Scientist: The target is a DUF2147 domain-containing protein from Alphaproteobacteria, possibly just one domain of it. Its sequence is MRTRVLALIAGLLAAMTPPAAKARGLEGFWRMDDPLEGMQAVLEVYTCRGESTLCGKIAAVVGPNIDRRDYLNNELLRGLKAQRDGTYKGKLKMPVGRLPALNAVVEKRGQNSIHFQACFFGQCRSGTMSRLQ

The starting design, a 94-residue minibinder, is SAIRSALKFYARGILSALGRLVKSGSSEFDDFFDFLKEYFDDPEDFDEFKDKLTKAAEEGDLKKGLSVLIDMFKKHAGDLNKEFADLLKEVADE

What is the site like?

Colleague: It is largely hydrophobic, built from strands and loops that include target residues L36 to M39, M94 to L102 and A118 to R125. Every structure and binding effect here is computed rather than measured.

Scientist: Is E38D+H76L predicted to make this a weaker binder?

Colleague: Not weaker, just about equivalent. Binder E38, in helix 2, makes a backbone hydrogen bond to target R98, which the shorter aspartate only brushes. L76 loses the histidine's faint contact with R98. These losses appear tolerable, but we keep the starting design.

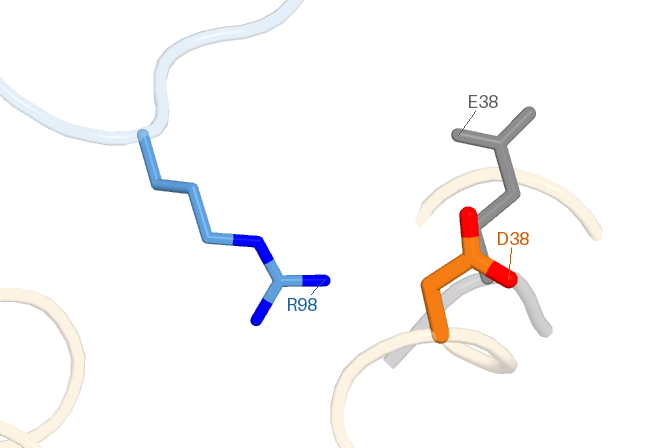
E38D near target R98, with the old side chain gray, the new one orange and target residues blue. Here and below, any dashes link polar atoms that lie close in one sampled model; the text counts only contacts that most of the models share.

Scientist: In the model, does F9E tighten or loosen the complex?

Colleague: It loosens it greatly. Binder F9, in helix 1, lies against target L102, C119, F120, Q123, C124 and R125. The mutant cannot be placed reliably, so its contacts are unknown, but burying a charge where that ring sat is probably costly.

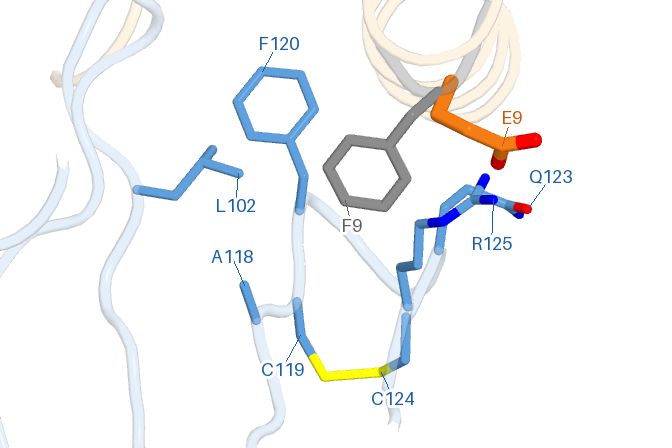
F9E with target L102, F120 and Q123 to R125.

Scientist: What is the predicted net effect of S16V+F35G?

Colleague: A net loss in binding. Binder S16 only skims target F121 and Q123, whereas F35 covers P100, F120 and F121. Glycine removes that cover and may destabilize helix 2, though the mutant's pose is uncertain and valine could share the blame.

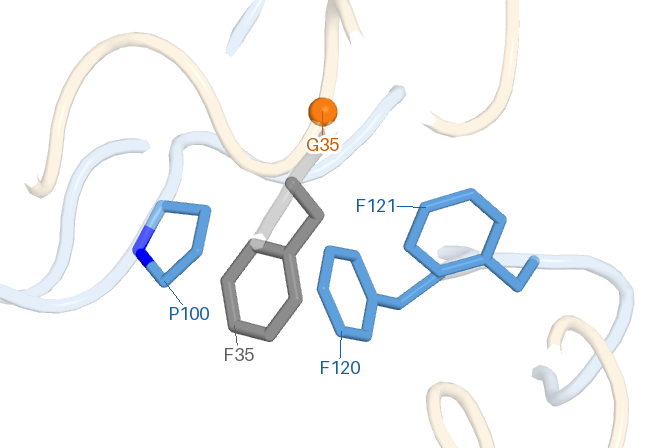
F35G with target P100, F120 and F121.

Scientist: Would E28D+F32L be expected to weaken binding?

Colleague: No, it comes out about equal, so we leave it. Neither acid at binder loop position 28 holds onto the target. L32 meets target F121 as F32 does, suggesting that this contact needs no aromatic ring.

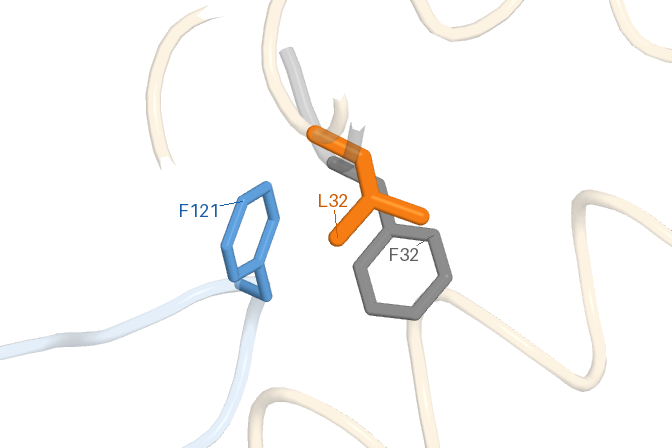
F32L beside target F121.

Scientist: Does A2F+A6V make the modelled complex tighter or looser?

Colleague: Tighter, and it becomes the best design so far. Early in binder helix 1, A2 reaches only target M39, while F2 also reaches L36, I66, Y71 and M94. V6 settles against M94, which binder Y10 now leaves. The larger side chains probably bury more hydrophobic surface, though their shares cannot be separated.

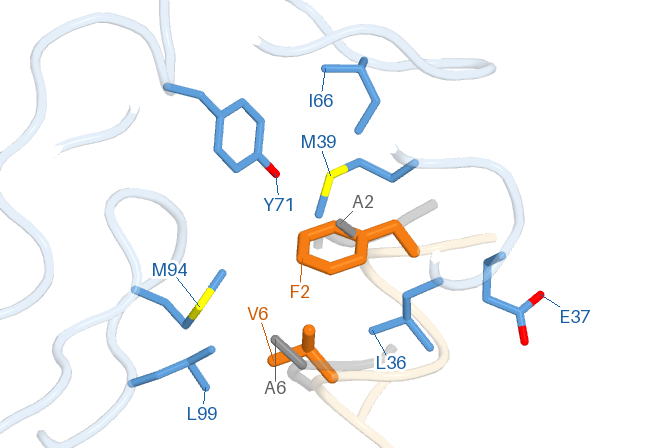
A2F+A6V with target L36, M39, I66, Y71 and M94.

Scientist: What does F84M do to predicted binding overall?

Colleague: It brings a net gain and is carried forward. Binder F84, in helix 5, has no lasting contact with the target, and methionine just grazes target L99. So faint a contact hardly explains the gain.

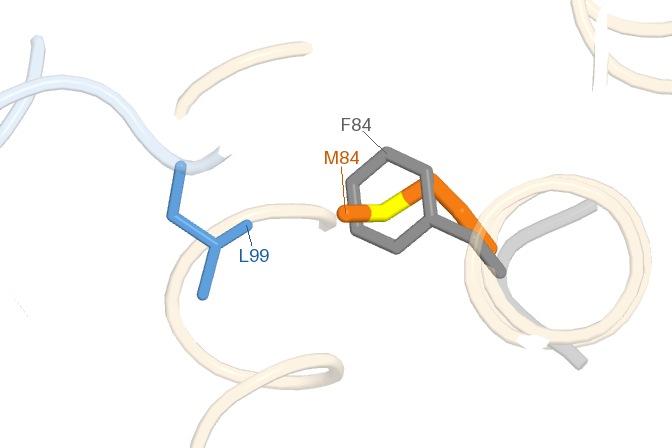
F84M near target L99.

Scientist: Does V6N+F9L give a weaker binder in the model?

Colleague: Yes, much weaker. Binder N6 still meets target M94, but sets a polar amide against a greasy side chain. L9 keeps L102, Q123 and C124 while losing C119, F120 and R125. Farther along, binder I14 leaves target F120 and binder R20 loses its hydrogen bond to target F121. Both mutations may hurt.

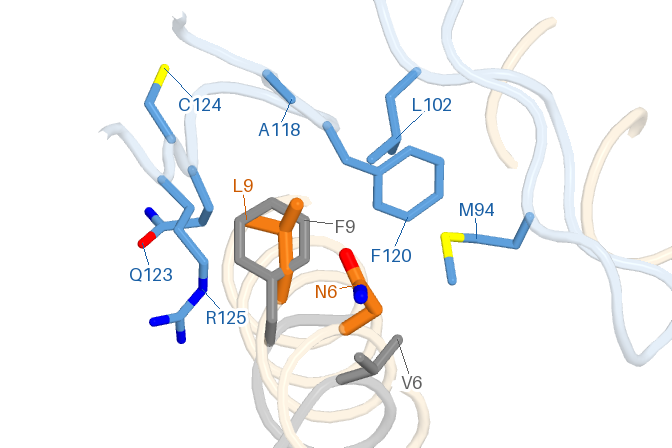
V6N+F9L with target M94, L102, F120 and Q123 to R125.

Scientist: Is I3V+S5A+L15I computed to tighten or loosen the complex?

Colleague: It tightens it, giving the new best design so far. In binder helix 1, V3 skims target Y71 and V96 as I3 did, and position 15 stays off the target. A5 remains against target E37 but gives up serine's hydrogen bond to R125, while binder V6 gains target V96. Alanine's preference for helices might help, but no mutation is isolated.

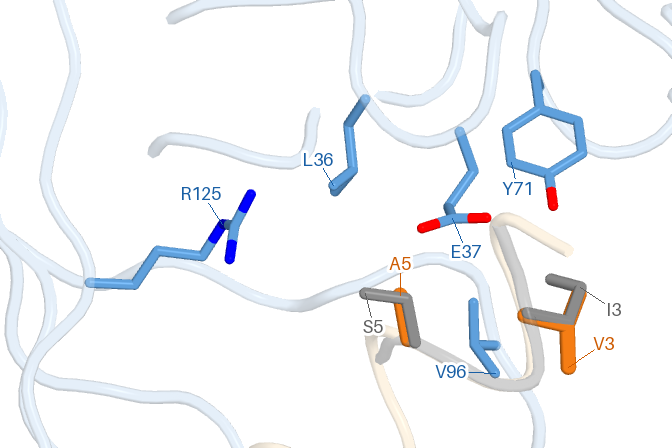
I3V+S5A with target E37, Y71, V96 and R125.

Scientist: What is the net effect of G13I+E28L on modelled binding?

Colleague: A net loss. Binder I13 presses against target F120 and Q123, which glycine only approached, but binder F9 loses target C119 and F120. Binder E28, by now resting against target F121, loses that contact as leucine. Isoleucine may crowd F9 in this pose, though either mutation could be responsible.

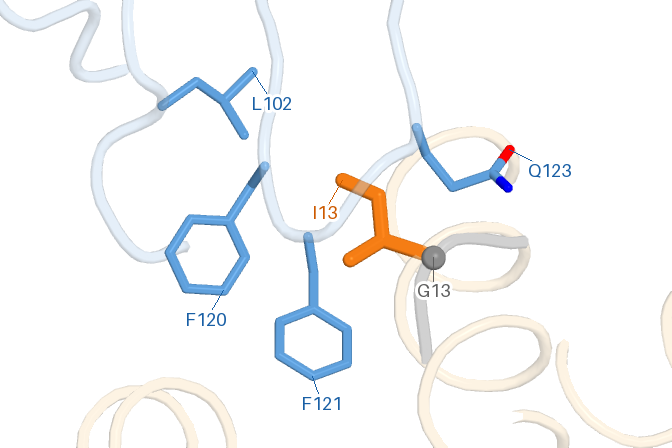
G13I with target L102, F120, F121 and Q123.

Scientist: Should we expect Y10V+D31L to bind more weakly?

Colleague: Yes, far more weakly. Binder Y10 spans target L99, P100, L102 and F120 and hydrogen-bonds to the P100 backbone. Valine, short and without a hydroxyl, retains only F120. Binder position 31 brushes target F121 either way, so tyrosine's loss is the likelier cause.

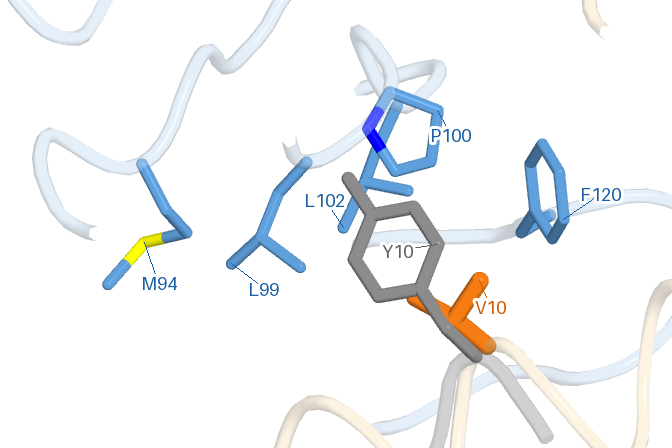
Y10V with target L99, P100, L102 and F120.

Scientist: Does G13I+F35E tighten or loosen the predicted complex?

Colleague: Neither appreciably, so it is not kept. The binder shifts, putting I13 against target L102, A118, F120 and R125. Binder E35 retains target F120 and F121 but loses P100, and binder F2 trades target I66 and M94 for A41, I58 and V61. New contacts may offset the losses, so this says little about either mutation in the original pose.

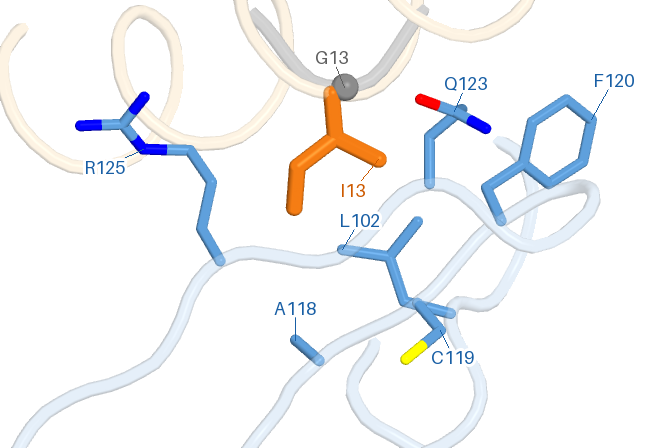
G13I with target L102, A118, F120 and R125, the old binder laid onto the new pose.

Scientist: On balance, what is A5E predicted to do?

Colleague: It has essentially no net effect and is set aside. Binder E5 touches target E37 as alanine does, now bringing like charges together. Water may screen the repulsion, and a few lost contacts, including binder F2 with target I66, seem tolerated.

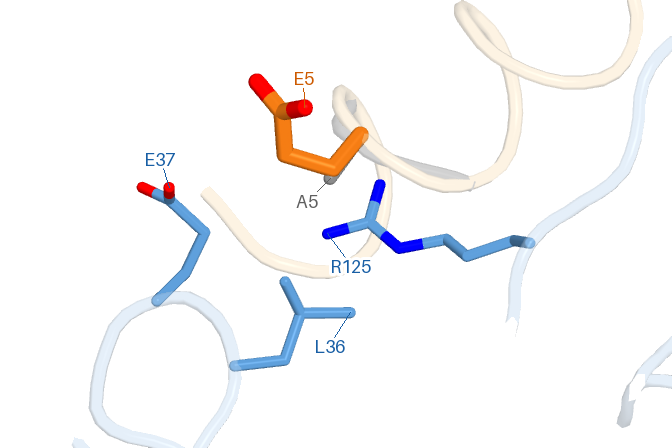
A5E with target L36, E37 and R125.

Scientist: Is F33L a weaker binder by prediction?

Colleague: Yes, weaker. Neither side chain at this position in binder helix 2 engages the target. A salt bridge between binder D41 and target R98 disappears, while binder S16 gains target Q123. The smaller leucine may support the binder's fold less well, but the contacts offer no clear explanation.

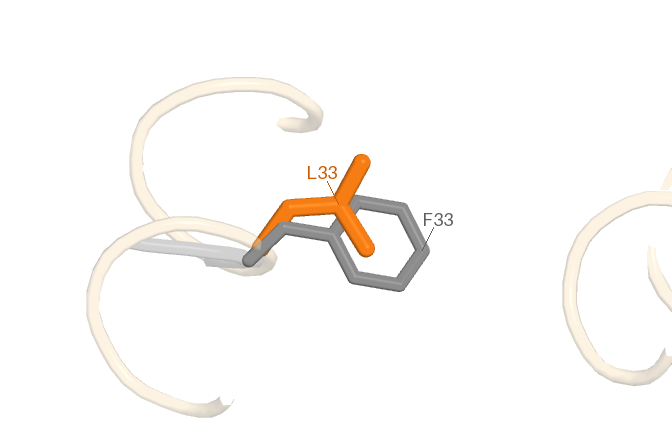
F33L, with no target residue close enough to be drawn.

Scientist: With S1D+Y10V+R20L, is the modelled complex tighter or looser?

Colleague: Looser. Binder D1 preserves serine's backbone hydrogen bond to target E37. Binder V10 reaches target L99 and F120 but loses L102 and P100, hydrogen bond included. Binder L20 cannot replace arginine's hydrogen bond to the target F121 backbone. Shortening Y10 again looks costly, though its companions may contribute.

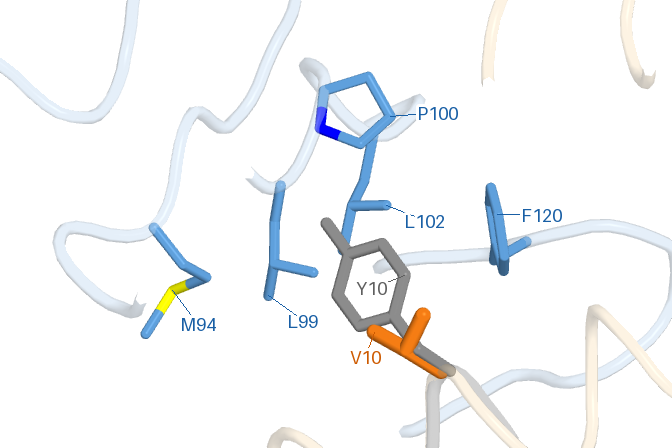
Y10V with target M94, L99, P100, L102 and F120.

Scientist: What net change in binding is computed for E38I+F49M?

Colleague: A net gain, making this the best design so far. Binder I38 keeps the backbone hydrogen bond to target R98 but drops glutamate's contact with P100, and position 49, in helix 3, stays off the target. Binder A5 gains target L36 and binder S16 gains target Q123, while the D41 salt bridge goes. These changes do not clearly explain the gain.

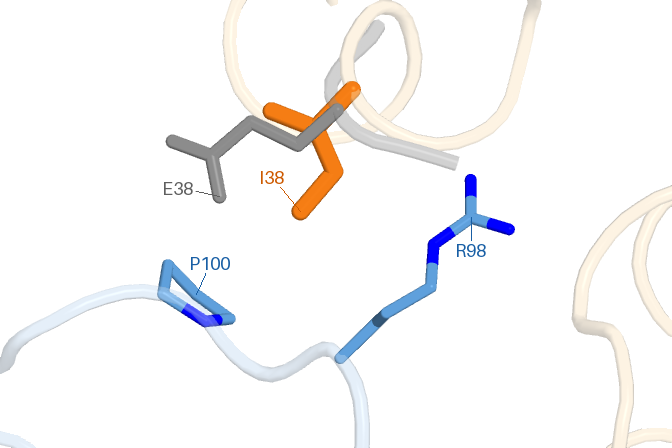
E38I with target R98 and P100.

Scientist: Does F32M+Y39M weaken predicted binding?

Colleague: Yes, it does. Binder M32 still meets target F121. Binder Y39 lies along target R98 and hydrogen-bonds to its backbone, whereas methionine touches L99 instead. The D41 salt bridge returns without rescuing the mutant. Since position 32 tolerated leucine, losing the tyrosine seems the likelier cause.

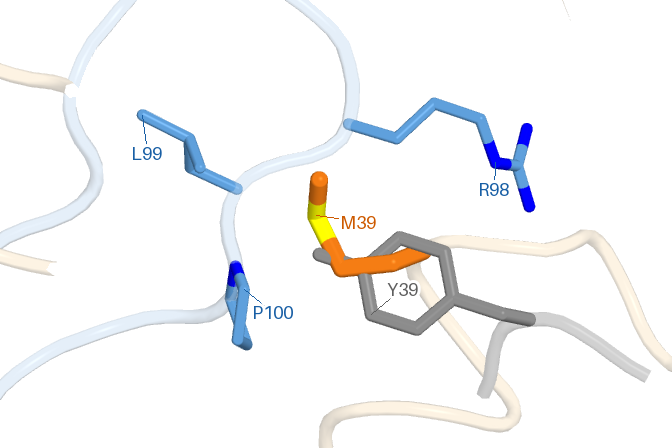
Y39M with target R98, L99 and P100.

Scientist: Which design is best overall?

Colleague: The one carrying A2F+I3V+S5A+A6V+L15I+E38I+F49M+F84M. It is predicted to bind far better than the starting design, with a confidently modelled interface. Its sequence is SFVRAVLKFYARGIISALGRLVKSGSSEFDDFFDFLKIYFDDPEDFDEMKDKLTKAAEEGDLKKGLSVLIDMFKKHAGDLNKEMADLLKEVADE

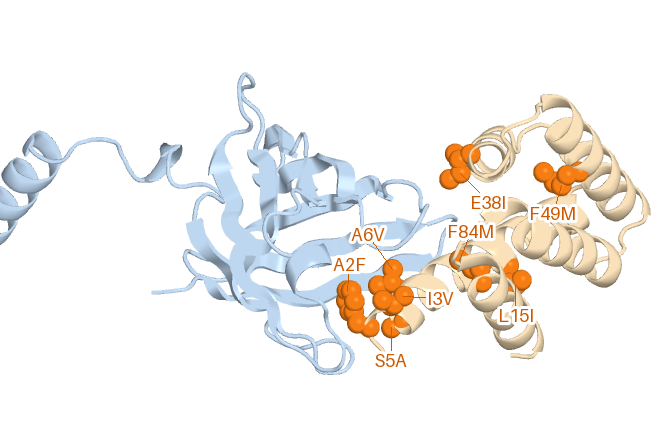
The whole final complex, with the target pale blue, the binder pale orange and side chains that differ from the start as orange spheres.

Scientist: So what does this target want from a binder?

Colleague: The predictions favor a hydrophobic helix 1 face with aromatics at its center: binder F9 against target L102 and the stretch from C119 to R125, and binder Y10 covering target L99 to F120's patch while hydrogen-bonding to the P100 backbone. They also favor a large hydrophobe at binder position 2, near target M39 and Y71, paired with a small one at 6, against target M94.

In helix 2, they favor phenylalanine or leucine at 32 and phenylalanine at 35 around target F121, and tyrosine at 39 for the target R98 backbone. They also favor keeping F33, although it lies off the interface. Binder positions 5 and 38 are more permissive, and the salt bridge to target R98 seems dispensable.

Avoid charge at binder position 9 and shorter side chains at 9 or 10. Be wary of glycine at 35, and of bulk at 13, which breaks even only in a shifted pose.